Student: The target is dihydrofolate reductase, with this sequence: MKMIAAVGRNYEIGRGNELPWRCPSELKLFRELTTNATVVMGRKTMESLKRPLPERHNVVLTRSSGFMPNGFYPATMDDVMQLDSPVWVIGGAQIYSLFLPHVEELWLSHMGVDVPDSDAHFPRQMMRNLGFFPVLTAHTQRVTEDEPGFQQIVYRRW

The starting design is a 92-residue minibinder: MTLEEMLEFIKEAVSKLSGTDVEIEMHKEKRLPDGDSALRVEVSNVNRGSPDLTPESVKKYLEENSSAVRKVEFAALEGNSLFITLIFENSD

Predicted starting complex, target first:
Amino acid sequence: MKMIAAVGRNYEIGRGNELPWRCPSELKLFRELTTNATVVMGRKTMESLKRPLPERHNVVLTRSSGFMPNGFYPATMDDVMQLDSPVWVIGGAQIYSLFLPHVEELWLSHMGVDVPDSDAHFPRQMMRNLGFFPVLTAHTQRVTEDEPGFQQIVYRRW
Amino acid sequence: MTLEEMLEFIKEAVSKLSGTDVEIEMHKEKRLPDGDSALRVEVSNVNRGSPDLTPESVKKYLEENSSAVRKVEFAALEGNSLFITLIFENSD
């Protein structure tokens, strides 16, 4: 089980249920890493998507049997823990906190942006307490006129 | 070298290469079966713009300037912090 997120300089992940930046190059990396995998998300993340992520099994962690839009599949925690690899946890904030103790590998894209009015953050303190530490710089992109720069770092525990 | 001496050595090395006063935080130390220690530290307040401060230059400096350093397994800059994993001969 793996986790992937994009964060601002202060580990910001959202503002008003939206990404606080636009970076097509980072989104392309996200797609490339998660294509043909299962993606696990919370209801708020599902609701922020206009449609299921293509070429992926879109799983939503919920205890509710309420209406689920076509192409999204409800699952309990036990269901998620039995999913076949590869599995990626894609957020949001509550889902990151819930699954962080269970992931082997954390992929963070550190966006070169500040989001001073952010209302959601990646659980940095829990990440440190669990012993996640940088083990690889997977990608580096400099700022351009069109996009922020970012650095993608892979973290593992001992 | 003791753990405290190793932390101070790392701090002084990174401060020199960074050209700034830095702070060091030990994230974890793990005693290895052979008696060495694996050490994970964060050195904060680094100057990312220093031409002398790169993951490669830090690895080289630490490995060349102490016989207690077995190897630097990984170093990375994230924000204004340098993260280091190294193996050293721990005399504690």

How does it sit?

Tutor: It lays its strands against the target. Binder Glu25 and Glu42 form salt bridges with target Arg128. Binder His27, Lys28, Lys30, Ala38, Arg40, Phe74 and Phe83 cover a hydrophobic stretch comprising target Phe133 to Leu136 and Trp158, while a binder loop reaches target His110, Gln151 and Ile153. All structures and binding outcomes here are computed predictions, not measurements.

Student: Binder Arg40, on the second strand, rests against target Phe133 and Trp158. Would Arg40Leu loosen the predicted grip?

Tutor: No, it stays about the same. Leucine touches both rings too. Binder Ala76 gains packing, but both salt bridges to target Arg128 disappear, so gains and losses may cancel. The starting design remains the parent sequence.

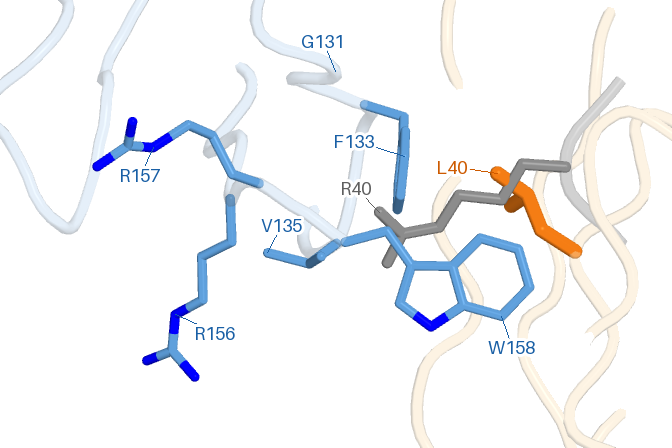
Arg40Leu near target Phe133 and Trp158, with the old side chain gray, the new one orange and target residues blue. In every panel, a dashed line is a polar contact in that particular model; the description keeps to bonds found in a majority of the models.

Student: Assume Arg40Lys instead, beside the same rings. Is binding predicted to drop?

Tutor: No, it's predicted to rise, and this mutant becomes the parent sequence. Lysine keeps both contacts. Its slimmer tip may fit better than arginine's, though the contacts don't explain the gain.

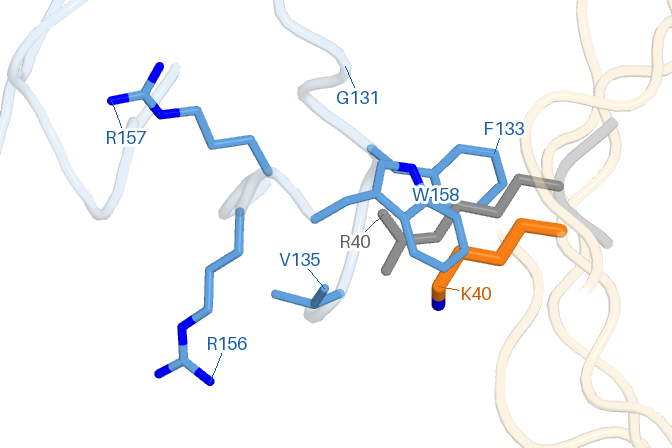
Arg40Lys beside target Phe133 and Trp158.

Student: Binder Glu78, in the loop, hydrogen-bonds to target Tyr11 and Tyr155 and lies against His110, Ile153 and Tyr155. Would Glu78Pro outcompete the parent sequence?

Tutor: Yes, it's predicted to, so Pro78 is carried forward. The hydrogen bonds go, but proline still touches target His110 and Ile153. The binder shifts, bringing its Met26 onto target Arg128 and Phe133. Proline's ring probably stiffens the loop while offering a nonpolar surface.

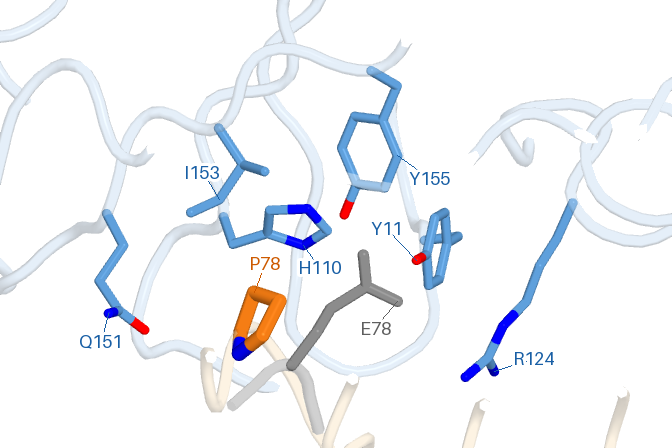
Glu78Pro among target His110, Ile153 and Tyr155.

Student: On the third strand, binder Phe74 covers target Pro134, Val135 and Leu136, while Ala76 grazes target Thr137 and Ile153. Is Phe74Tyr with Ala76Glu beneficial, detrimental or neutral?

Tutor: Beneficial, by prediction, and both join the parent sequence. Tyr74 stays on target Pro134 and Leu136 and hydrogen-bonds to Thr137, while Glu76 hydrogen-bonds to target Gln151. Satisfying polar groups beside the hydrophobic patch likely helps, but neither mutation can be credited alone.

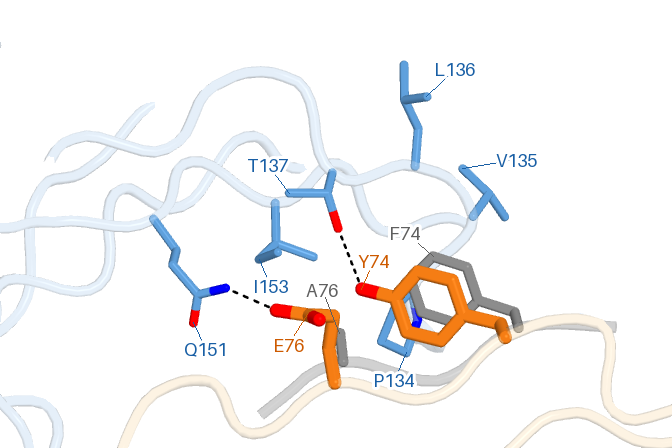
Phe74Tyr and Ala76Glu near target Pro134, Leu136, Thr137 and Gln151.

Student: Binder Glu76 now holds target Gln151, and Pro78 sits on target His110 and Ile153. How does Glu76Phe with Pro78Glu change things?

Tutor: It erodes predicted binding badly. Phe76 meets target Pro134 and Ile153, and Glu78 pairs with target Arg124, but the Gln151 bond is gone and the binder shifts, pulling its Met26 away. The new contacts apparently can't repay those losses.

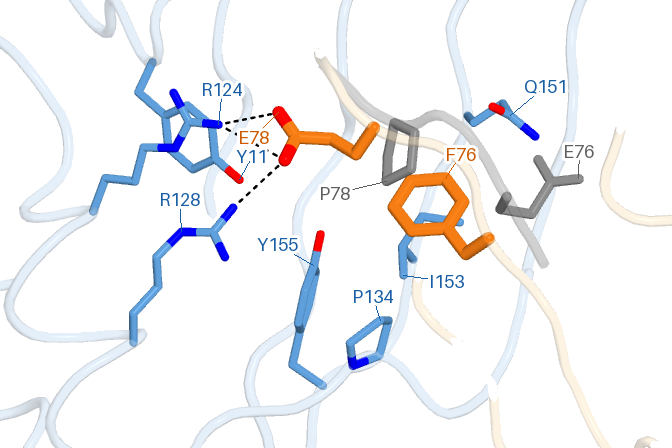
Glu76Phe and Pro78Glu near target Arg124, Pro134, Gln151 and Ile153.

Student: Binder Glu25, on the first strand, pairs with target Arg128, and loop residue Gly79 skims target Arg9 and His110. Does Glu25Lys with Gly79Arg do anything?

Tutor: Yes, it greatly weakens predicted binding, leaving no reliable placement for the binder. Both mutations put positive charge near target arginines, so repulsion is plausible, though their shares are unknown.

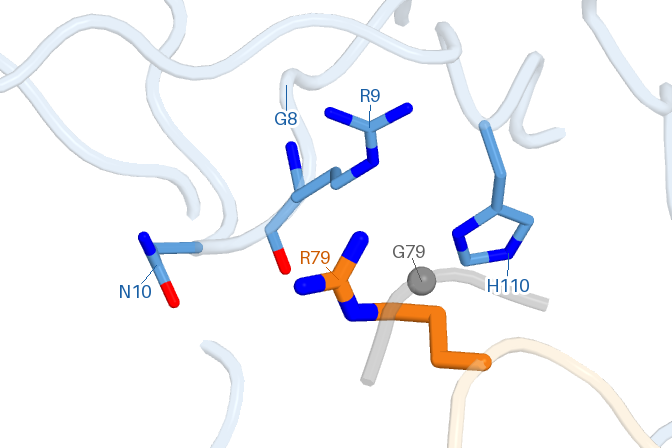
Gly79Arg near target Arg9 and His110.

Student: Binder Lys30 leans on target Trp158. Would Lys30Leu lose grip in the model?

Tutor: Yes, its modelled grip loosens sharply. Leucine finds no lasting contact, and binder Ala38 also leaves the tryptophan. Lysine's reach and charge may suit this aromatic residue at the target's chain end.

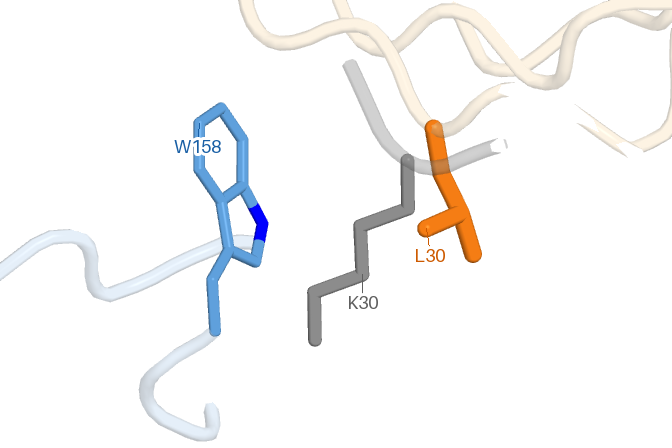
Lys30Leu beside target Trp158.

Student: Binder Lys28 touches target Phe133 and Trp158 and hydrogen-bonds to the latter's backbone. Assuming Lys28Asn, is binding predicted to drop?

Tutor: Yes, it's predicted to drop. Asparagine still touches target Trp158 but loses Phe133 and the hydrogen bond, probably because it is too short to span them.

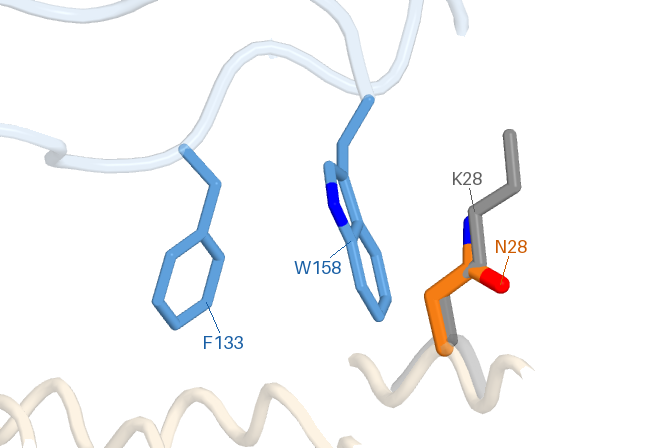
Lys28Asn beside target Phe133 and Trp158.

Student: Binder Lys40 contacts those same rings, and Phe83, on the fourth strand, contacts target Pro134 and Tyr155. Would Lys40Arg with Phe83Trp outcompete the parent sequence?

Tutor: No, it's predicted to lose heavily. Arg40 keeps both rings and Trp83 adds target Met127 and Phe133, yet binder Lys28 comes off Phe133. Crowding is possible, but this pair can't show which mutation is responsible.

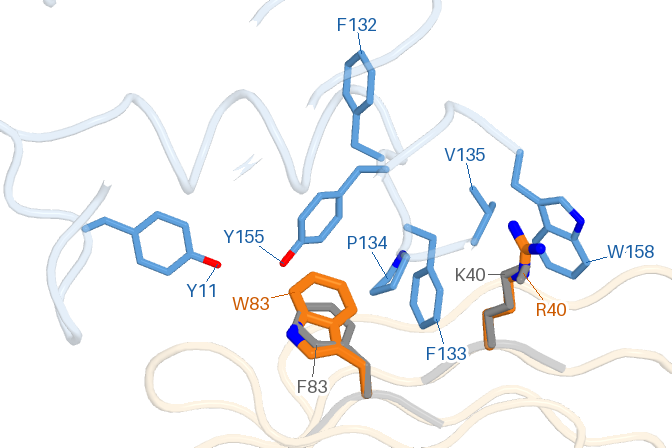
Lys40Arg and Phe83Trp around target Phe133, Pro134, Tyr155 and Trp158.

Student: Binder His27 and Val41 only brush target Phe133. Which label fits His27Trp with Val41Phe: beneficial, detrimental or neutral?

Tutor: Roughly neutral in the prediction, so the parent sequence stays. The larger rings hardly reach target Phe133 either, suggesting that bulk here adds little to the interface.

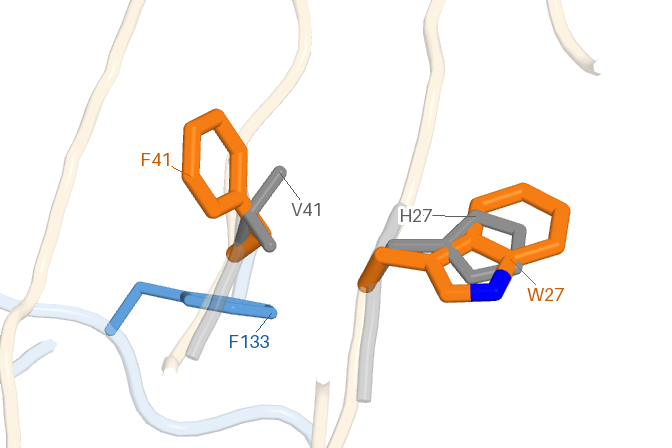
His27Trp and Val41Phe with target Phe133.

Student: Binder Glu42, on the second strand, now bridges target Arg124 and Arg128, and Glu76 bonds to target Gln151. Briefly, what does Glu42Arg with Glu76Gln do?

Tutor: It severely erodes predicted binding, and no dependable arrangement emerges. An arginine facing two target arginines is the natural suspect, although Gln76 may contribute.

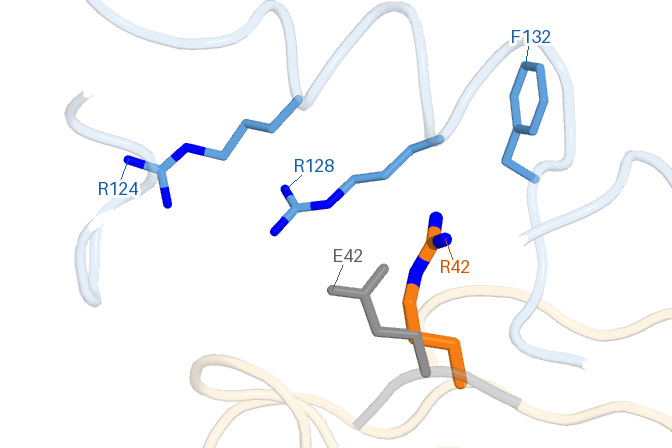
Glu42Arg near target Arg124 and Arg128.

Student: Binder Glu29 just grazes target Trp158. Does Glu29Arg do anything when paired with Glu76Tyr, replacing the partner of target Gln151?

Tutor: Yes, predicted binding is much weaker, with no trustworthy docking. Losing the Gln151 bond or making the binder more positive could each matter; the two can't be separated.

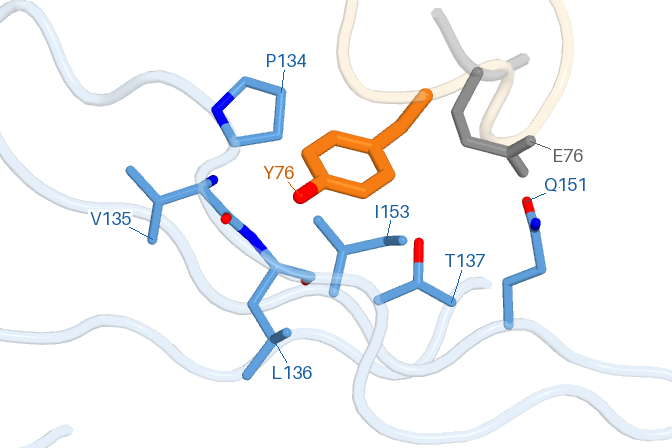
Glu76Tyr near target Pro134, Gln151 and Ile153.

Student: Would Glu42Leu alone, at the position pairing with target Arg124 and Arg128, loosen the predicted grip?

Tutor: Yes, greatly. Leucine rests against target Arg128 but can form neither salt bridge, and binder Asn80 loses its hydrogen bond to target Arg124. This single mutation suggests that packing cannot replace the acid.

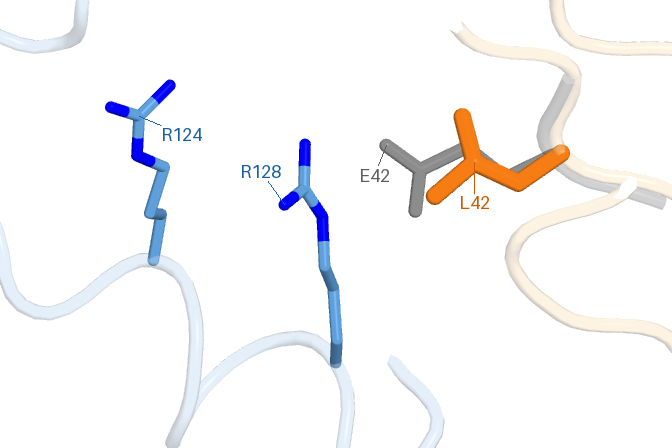
Glu42Leu beside target Arg124 and Arg128.

Student: Assume Lys40Arg by itself, against target Phe133 and Trp158. Is binding predicted to drop?

Tutor: Yes, steeply, so the earlier double mutant needn't owe its decline to Trp83. Arginine touches both rings, but binder Lys28 loses target Phe133 and binder Met26 loses target Arg128. Its broader tip may disturb its neighbors.

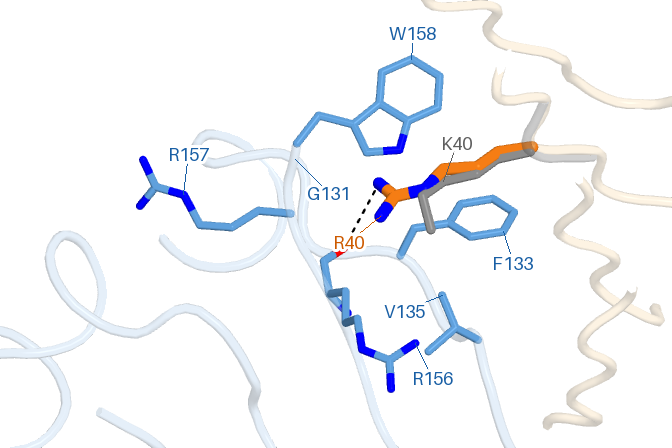
Lys40Arg near target Phe133 and Trp158, with the old binder laid onto the new pose.

Student: Binder Glu29 lies at the fringe of target Trp158, and Glu42 pairs with the two target arginines. Would Glu29Ala with Glu42Lys outcompete the parent sequence?

Tutor: No, it's expected to fall far behind, with no convincing bound position. Reversing the charge at 42 again seems the likely cause, though Ala29 isn't tested alone.

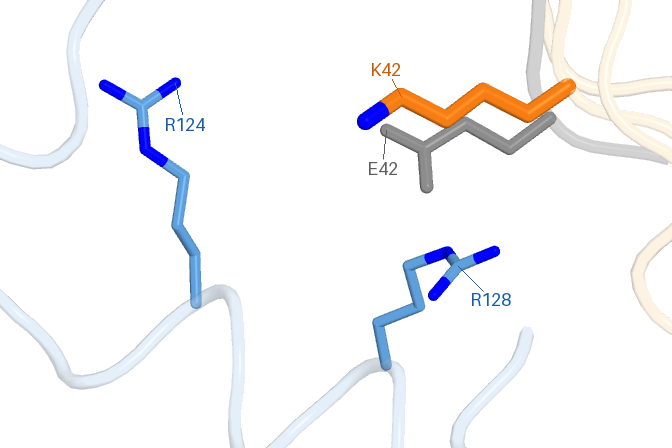
Glu42Lys facing target Arg124 and Arg128.

Student: Take Glu42Gln at those arginines, with Pro78Val against target His110 and Ile153. Beneficial, detrimental or neutral?

Tutor: Detrimental, the prediction says. Valine keeps proline's partners, but glutamine makes no consistent contact, and binder Met26 leaves the target. Losing the charge may matter, as may losing proline's rigidity.

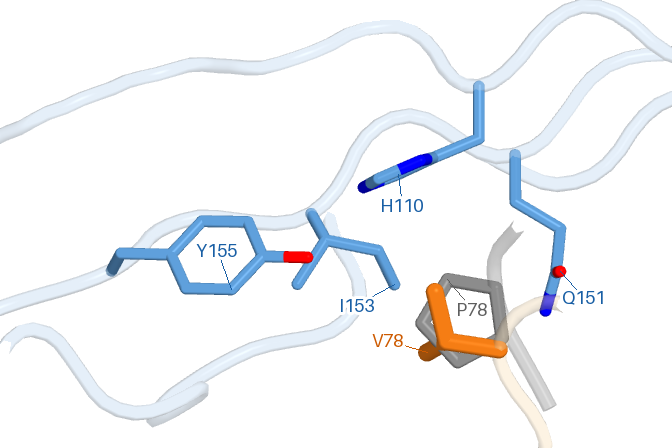
Pro78Val near target His110 and Ile153.

Student: Binder Met26, on the first strand, lies against target Arg128 and Phe133. How does Met26Leu change predicted binding?

Tutor: It erodes it markedly. Leucine holds neither partner, binder Lys28 loses target Phe133 and its backbone hydrogen bond, and binder Lys30 leaves target Trp158. Methionine's longer, unbranched chain may help seat the whole strand.

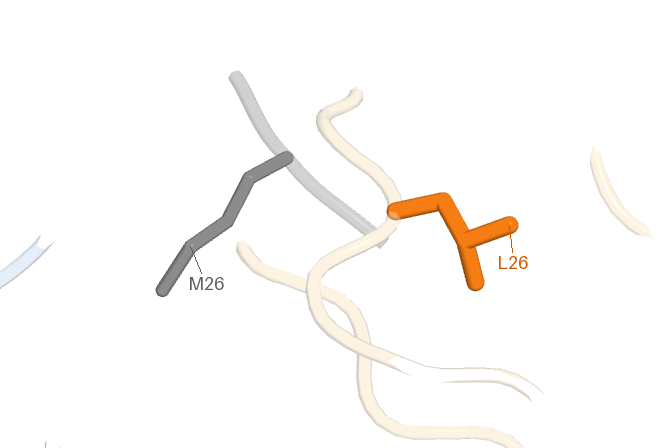
Met26Leu, with the old binder laid onto the new pose and no target residue close enough to draw.

Student: Binder Pro78 nestles against target His110 and Ile153. Does Pro78Ser do anything at all?

Tutor: Yes, it weakens predicted binding drastically, and the binder's placement becomes uncertain. Serine is small, polar and more flexible, so it probably gives up both packing and loop shape.

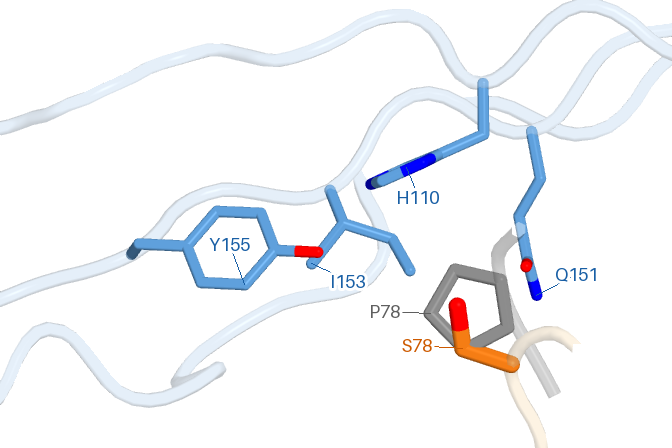
Pro78Ser near target His110 and Ile153.

Student: Which design comes out best overall?

Tutor: The one carrying Arg40Lys, Phe74Tyr, Ala76Glu and Glu78Pro. It is predicted to bind far better than the start, with a confidently modelled interface. Its sequence is: MTLEEMLEFIKEAVSKLSGTDVEIEMHKEKRLPDGDSALKVEVSNVNRGSPDLTPESVKKYLEENSSAVRKVEYAELPGNSLFITLIFENSD

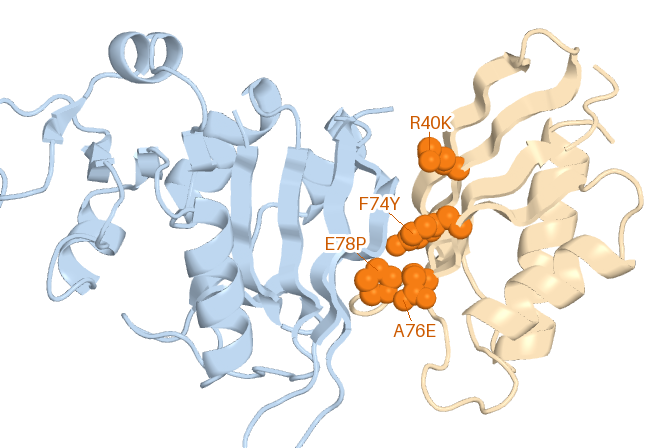
The final complex, with the target pale blue, the binder pale orange and side chains that differ from the start as orange spheres.

Student: So what does this target want from a binder?

Tutor: The predictions favor acids facing target Arg124 and Arg128, most clearly binder Glu42, with Glu25 probably helping. They favor long, slender side chains around target Phe133 and Trp158: binder Met26, Lys28, Lys30 and Lys40. Around target Pro134, the preferred design uses binder Phe83 and Tyr74, with Tyr74 and Glu76 hydrogen-bonding to target Thr137 and Gln151, though the evidence for those positions comes only from paired mutations. Against target His110 and Ile153, a rigid, nonpolar Pro78 does best.

They disfavor removing the acid at binder position 42, adding positive charge near the target's arginines, shortening the side chains at 26, 28 or 30, arginine at 40 and serine at 78. Extra aromatic bulk at 27 and 41 brings no predicted gain.